# Fitting a minibinder to a HotDog ACOT-type domain-containing protein

This site on a HotDog ACOT-type domain-containing protein posed a problem of mixed chemistry. One target helix presented alanines and leucines among charged side chains, while a neighbouring strand and loop offered a tyrosine and an arginine. A binder had to cover the nonpolar surface while leaving the polar groups with partners or access to water.

Target sequence: MDAAKRAADSRVSLAIITDPGQANSFGTLHGGVMLRLADECGAVAALRHASGGRITTAAIDSMTFLGPVYVGERVELAAEITYVGRSSLEARIEIFAEPLDRAQRRMVALGYGLYVALDDEGHPRPVPPLLLETASDHRTALAAKARQAVRLARRAEAAATEESESESP

Starting minibinder, 64 residues: MEFARELTKEEFEEMKKSAKKVAEFVEKDMDGNLVESMVLYKYKGLYIALFTNNGDESYLLLKR

Predicted starting complex, target first:
């Protein structure tokens, strides 16, 4: 069994300065741009945990936008692995914005990316387990397990709805 | 962000008596050995879940 790895060992941050081409008509950053950046940041964290190779994005899930990002602000994204299955990984992605002329960094989004590690032939491959050392690590892992269970419940409810519709008179 | 509470085995087994299995996920290695599973039960309008990873078990109650 591969040695377990700490979330801190694969933590990633990325930063950009926004420009007008990334804004909507109100001068704030498009949500789609934030989603793309979140996916990129989460994928790098997943790649680090998997010790390289190939990573594919399965979903960006549960993105919550907490406030606007204005053109010209510095945007920082941080990703940390929160869950590891056999070949799948979840990364928590936090997005912060900060004016260039003052140190007033604020969280503007929080979300989760779901990734799968692949071998050279494109099949899912195992990844190292996540090492849990502190009470905070265990709380993070509990929340992540809950999210996985919710995702499974949603799939089961969707399947039940489709069966009910096909059996309706 | 209170999505779940961890249950003891005793709590889970007691709740399971009044619960219905509604879904499962099973992952096996290339040799067919079970490496991970999650079994979901519906309990009085809520979900409880059993996670198994390489023989280790954990039990959750999903809030809401």
């Amino acid at each position: 069994m591969d040695a377990a790895k700490r979330a801190a060992d694969s933590r990633v941050s990325l930063a950009i300065i926004t420009d007008p081409g990334q804004a909507n008509s109100f001068g704030t950053l498009h949500g789609g741009v934030m989603l793309r950046l979140a996916d990129e940041c989460g994928a790098v964290a997943a790649l680090r945990h998997a010790s390289g190779g190939r990573i594919t994005t399965a979903a960006i899930d549960s993105m919550t936008f907490l406030g606007p990002v204005y053109v010209g602000e510095r945007v920082e994204l941080a990703a940390e692995i929160t869950y590891v299955g056999r070949s799948s990984l979840e990364a928590r992605i936090e997005i912060f914005a900060e004016p260039l002329d003052r140190a007033q960094r604020r969280m503007v989004a929080l979300g989760y990316g779901l990734y799968v590690a692949l071998d050279d032939e494109g099949h899912p491959r195992p990844v190292p387990p996540l090492l849990l050392e502190t009470a905070s690590d265990h709380r993070t892992a509990l929340a992540a397990k809950a999210r996985q269970a919710v995702r499974l419940a949603r799939r089961a409810e969707a399947a039940a709805t489709e069966e009910s519709e096909s059996e309706s008179p | 962000m209170e999505f779940a509470r961890e249950l003891t085995k005793e709590e889970f087994e007691e709740m399971k008596k009044s619960a219905k299995k509604v879904a499962e996920f099973v992952e096996k290695d290339m040799d067919g050995n079970l490496v991970e599973s999650m079994v979901l039960y519906k309990y009085k309008g809520l979900y409880i879940a059993l996670f198994t990873n390489n023989g280790d078990e954990s039990y959750l109650l999903l809030k809401r």

All structures and binding changes described here were computed by a structure prediction model, and none was measured.

At the start, the binder's strands lay against the target helix from L142 to E157 and reached across to target Y83 and R86. Each round mutated the best design so far.

## The polar rim

Round 1 tried S58Q in the binder's fifth strand, and predicted binding was unchanged. The longer glutamine made a hydrogen bond to target K145, as serine had, so it apparently offered little new. S58 stayed.

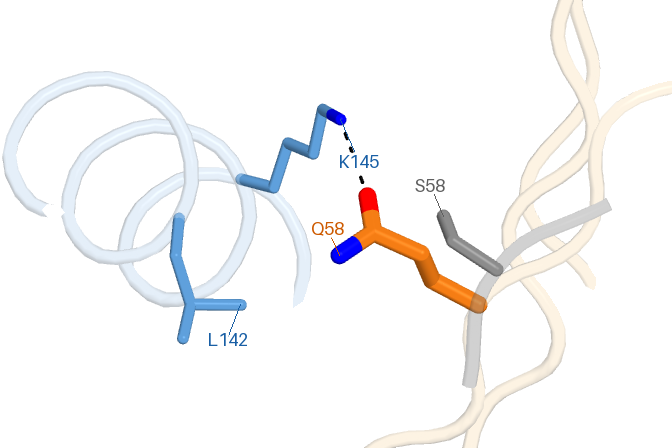
S58Q near target L142 and K145, with the old side chain gray, the new one orange and target residues blue. Throughout, dashed lines are the polar contacts of just the one model drawn; a bond that most other predictions lack is treated as absent in the text.

Round 2 combined E6N in the first strand with K28I in the second, and the variant ranked about the same. Binder E6 had only grazed target L142, as K28 had target R86. The variant could not be placed reliably, leaving its contacts uncertain, and neither mutation was kept.

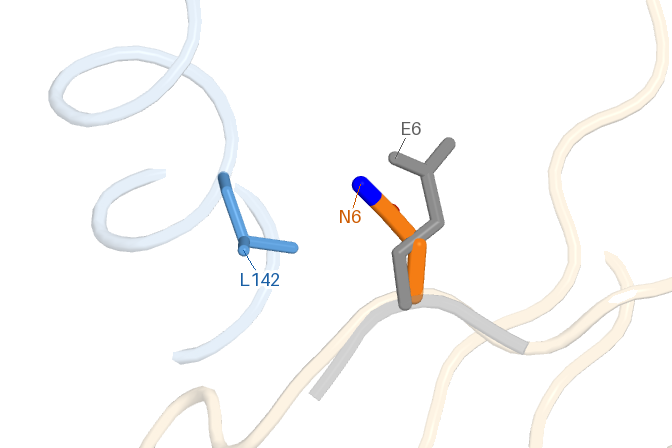
E6N near target L142, with the variant laid onto the earlier design's pose.

Round 3 paired M1Y at the binder's N-terminus with E27D in the second strand, and predicted binding was greatly improved. Methionine had made no consistent contact, whereas tyrosine rested against target E157 and hydrogen-bonded to it. The shorter aspartate preserved the salt bridge to target R86. Elsewhere, binder F3 and E6 took over from L60 against target L142. Neither mutation was tested alone, so the gain belonged to the pair, and both were carried forward.

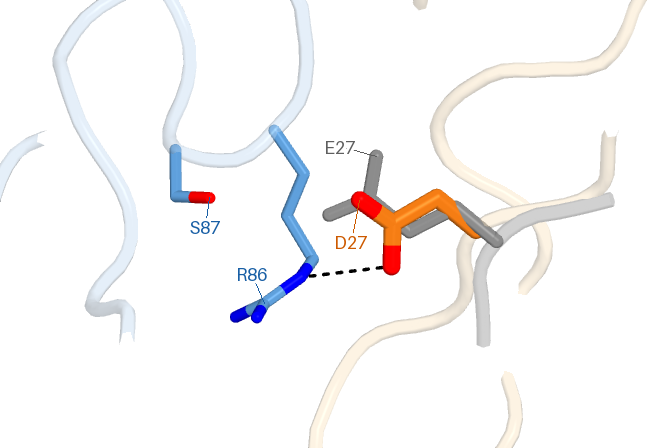
E27D beside target R86 and S87.

In round 4, the third-strand mutation E36L ranked far lower. Glutamate had lain against target Y83 and formed a hydrogen bond with it, which a leucine side chain cannot do. Losing that polar partner was a plausible cause, although the variant's placement was too uncertain to confirm it. E36 was retained.

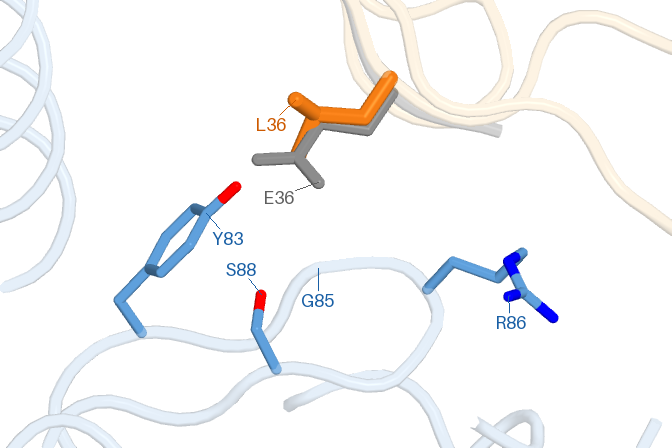
E36L with target Y83, G85, R86 and S88.

Y1H, in round 5, left predicted binding unchanged. Histidine lost the hydrogen bond to target E157 and found no lasting contact, while binder L60 and L62 regained contacts along the helix. This suggested that the tyrosine's hydrogen bond was dispensable. The best design so far kept Y1.

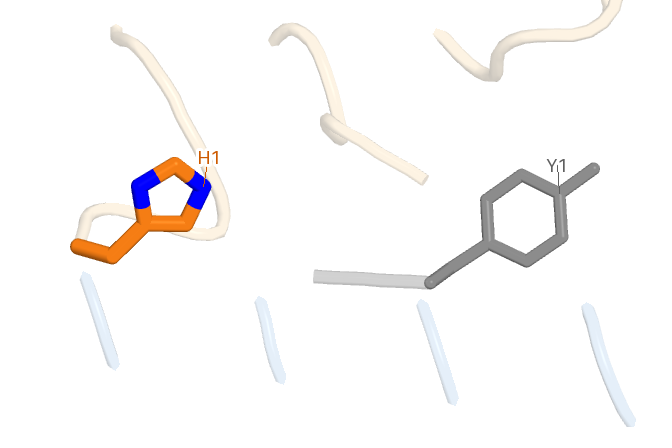
Y1H, with the old binder laid onto the new pose.

## The helix face and an outlying binder loop

Round 6 introduced L40A in the third strand, which was predicted to weaken binding sharply. Leucine had covered target L152 and A153, but alanine scarcely reached L152. A lone methyl group probably left too much of this nonpolar patch uncovered, and L40 stayed.

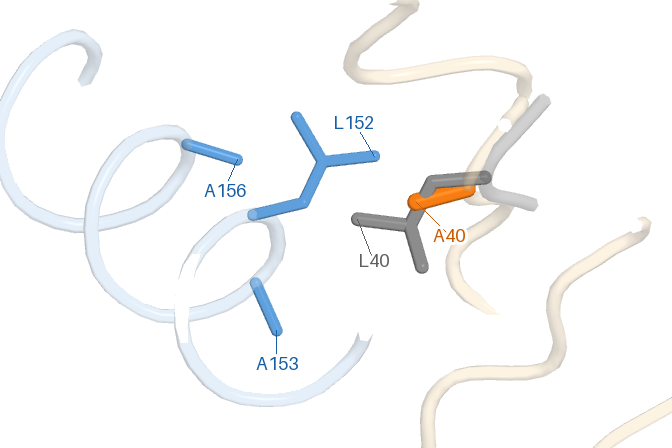
L40A facing target L152, A153 and A156.

M38F, on the same strand, ranked higher in round 7. Methionine had touched target Q148, A149 and L152, whereas phenylalanine covered the wholly nonpolar set of A149, L152 and A153. The small alanines likely left room for a flat ring to settle against the helix. Binder Y1 also traded its hydrogen bond to target E157 for a backbone hydrogen bond with R154. F38 was carried forward.

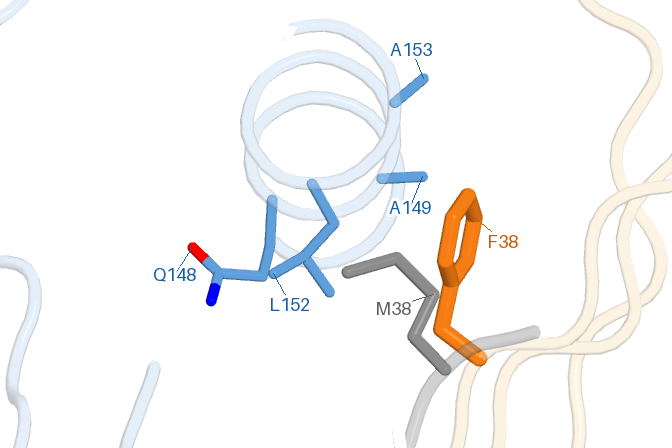
M38F against target Q148, A149, L152 and A153.

Round 8 placed D31L in a binder loop, with no appreciable change in rank. Neither side chain engaged the target consistently, which probably explained why exchanging a charge for a hydrocarbon mattered so little. D31 remained.

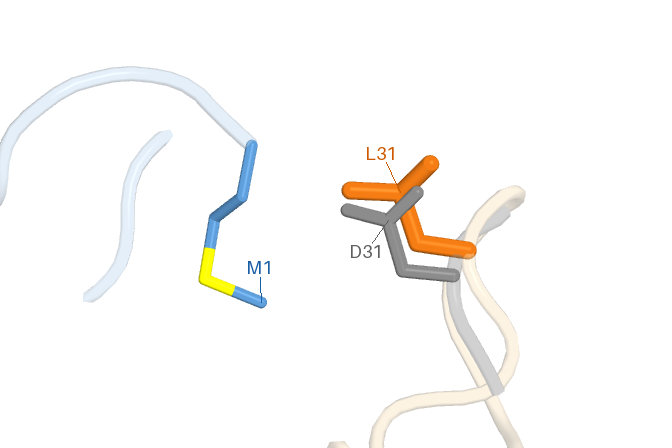
D31L near target M1.

## The helix face and the neighbouring target strand

Round 9 combined F3Y in the first strand with N53Y in the fourth, and predicted binding was greatly reduced. Either ring at binder position 3 touched target A146. At position 53, tyrosine kept a hydrogen bond to the backbone of target V84 but lay against V84 and K145 instead of Y83. Binder E36 also lost its packing against target Y83, and F51 its contact with target A149. Crowding at position 53 was one possible cause, but the two mutations could not be separated, and both were dropped.

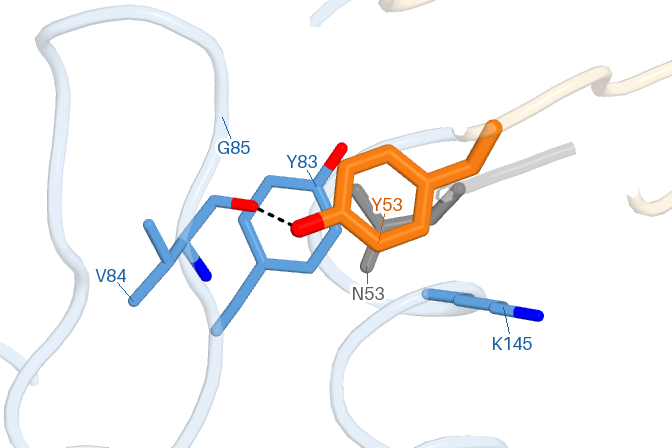
N53Y among target Y83, V84, G85 and K145.

The F38Y variant of round 10 ranked far lower. Phenylalanine had occupied the patch formed by target A149, L152 and A153, and with tyrosine no dependable binding arrangement emerged. Since methionine and phenylalanine had both been accommodated, the added hydroxyl may have been costly to bury or too large to fit. F38 was kept.

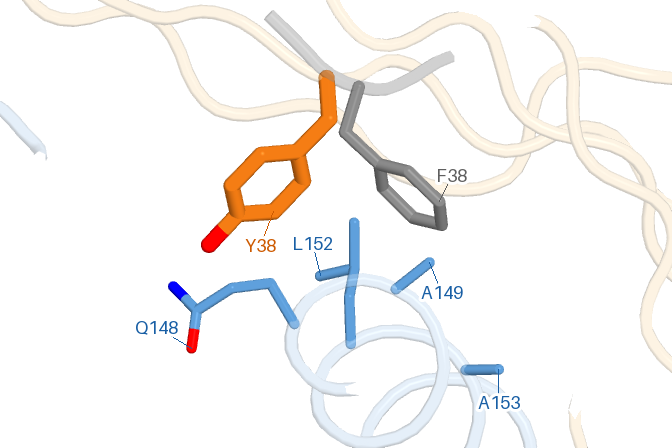
F38Y with target Q148, A149, L152 and A153.

Round 11 tested A23V in the second strand, and predicted binding held steady. Valine made fuller contact with target A156, which alanine had only brushed, while a backbone hydrogen bond between binder D56 and target K145 disappeared. The extra bulk brought no net benefit and was not adopted.

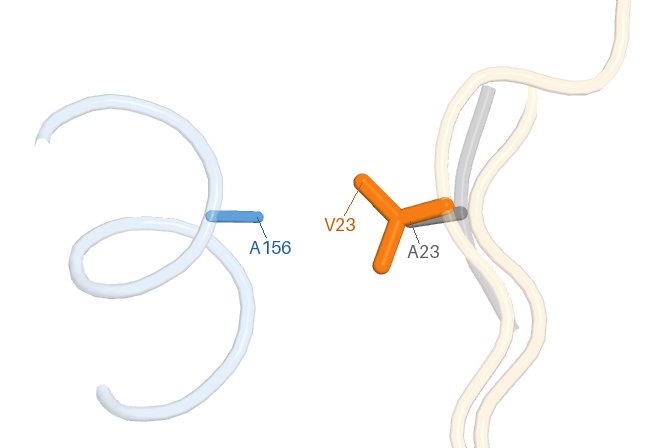
A23V beside target A156.

In round 12, L60F in the fifth strand was predicted to strengthen binding. In the best design so far, leucine had only skimmed target L142, K145, A146 and A149, and phenylalanine sat firmly against all of them. The larger ring presumably filled a gap over the alanines and the hydrocarbon part of the lysine. The gain came despite the loss of binder D56's salt bridge and backbone hydrogen bond with K145, and F60 was carried forward.

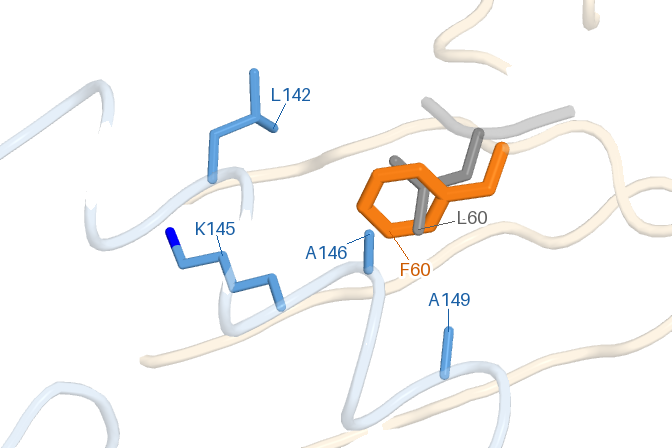
L60F against target L142, K145, A146 and A149.

E6L, in round 13, ranked level with the best design so far. Leucine touched target L142 as glutamate had, and binder D56 recovered its salt bridge to target K145. Glutamate's methylene groups may already have supplied what contact this position could use, and E6 stayed.

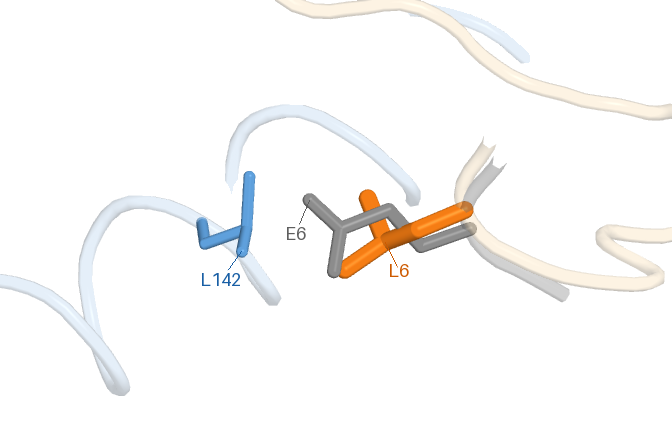
E6L next to target L142.

Predicted binding was much reduced by F51L, the fourth-strand mutation of round 14. Phenylalanine had bridged Y83 on the target strand and K145, Q148 and A149 on the helix. Leucine retained only a slight contact with K145, and the binder adopted a different pose. The ring therefore seemed to help seat the binder across both elements, and it was retained.

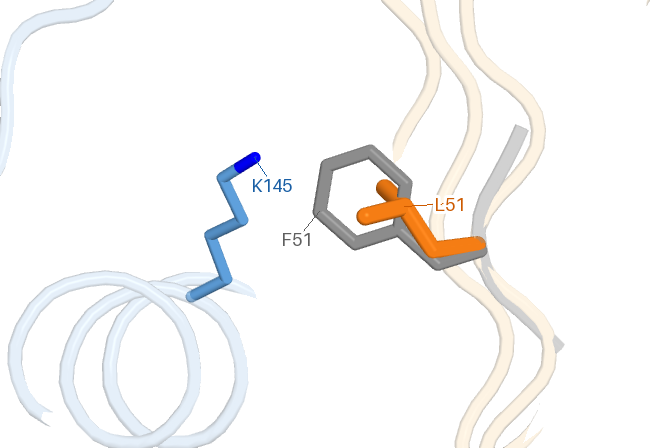
F51L near target K145, with the old binder laid onto the new pose.

## Around the target's arginine loop

Round 15 put D29Y in a binder loop, leaving predicted binding unchanged. Aspartate had hardly reached target R86, whereas tyrosine contacted target M1, R86 and P126. Other contacts rearranged around target Y83, and it was unclear why the wider footprint brought no gain. D29 remained.

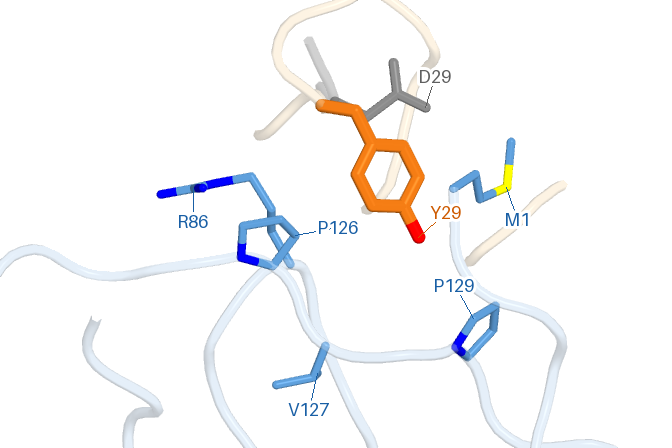
D29Y with target M1, R86, P126, V127 and P129.

With K28A in the second strand, the round 16 variant ranked far lower. Lysine had made only glancing contact with target R86, too little to explain the result directly. However, the pose shifted, and R86 lost both its salt bridge to binder D27 and its contact with V35. Isoleucine here had left the rank unchanged alongside E6N in an earlier design, so the position may have needed bulk or strand support more than charge. K28 was kept.

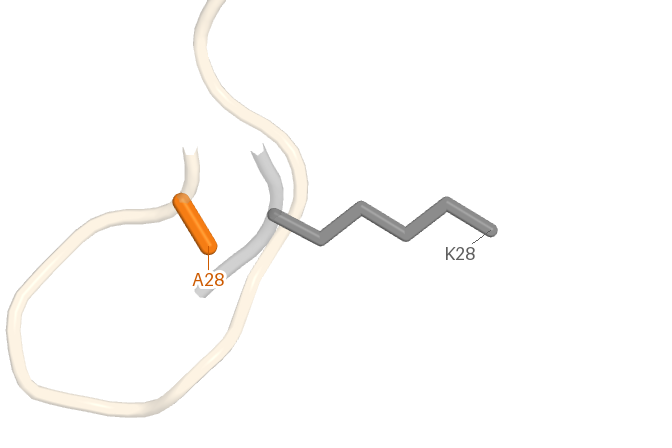
K28A, with the old binder laid onto the new pose.

## The whole interface

The best design overall came from round 12 and carried M1Y, E27D, M38F and L60F. It ranked far higher than the start, and its interface was predicted with confidence.

Final sequence: YEFARELTKEEFEEMKKSAKKVAEFVDKDMDGNLVESFVLYKYKGLYIALFTNNGDESYFLLKR

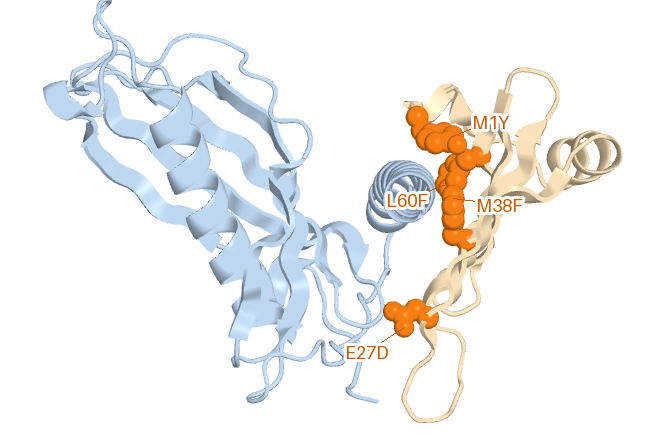
The final complex, with the target pale blue, the binder pale orange and side chains that differ from the start as orange spheres.

The predictions favored large nonpolar side chains over the target's alanine-rich helix: binder F38 and F60 on its face, L40 against target A153, and F51 spanning the helix and target Y83. Beside this core, they favored polar partners, with binder E36 hydrogen-bonding to target Y83 and Q148, N53 meeting the backbone of target V84, and an acid at position 27 pairing with target R86. Larger or more hydrophobic residues at binder positions 6, 23, 29 and 31 offered no predicted advantage. The changes to avoid were shrinking L40 or F51, adding a hydroxyl to F38, replacing E36 with leucine, cutting K28 back to alanine, and placing tyrosines at positions 3 and 53 together.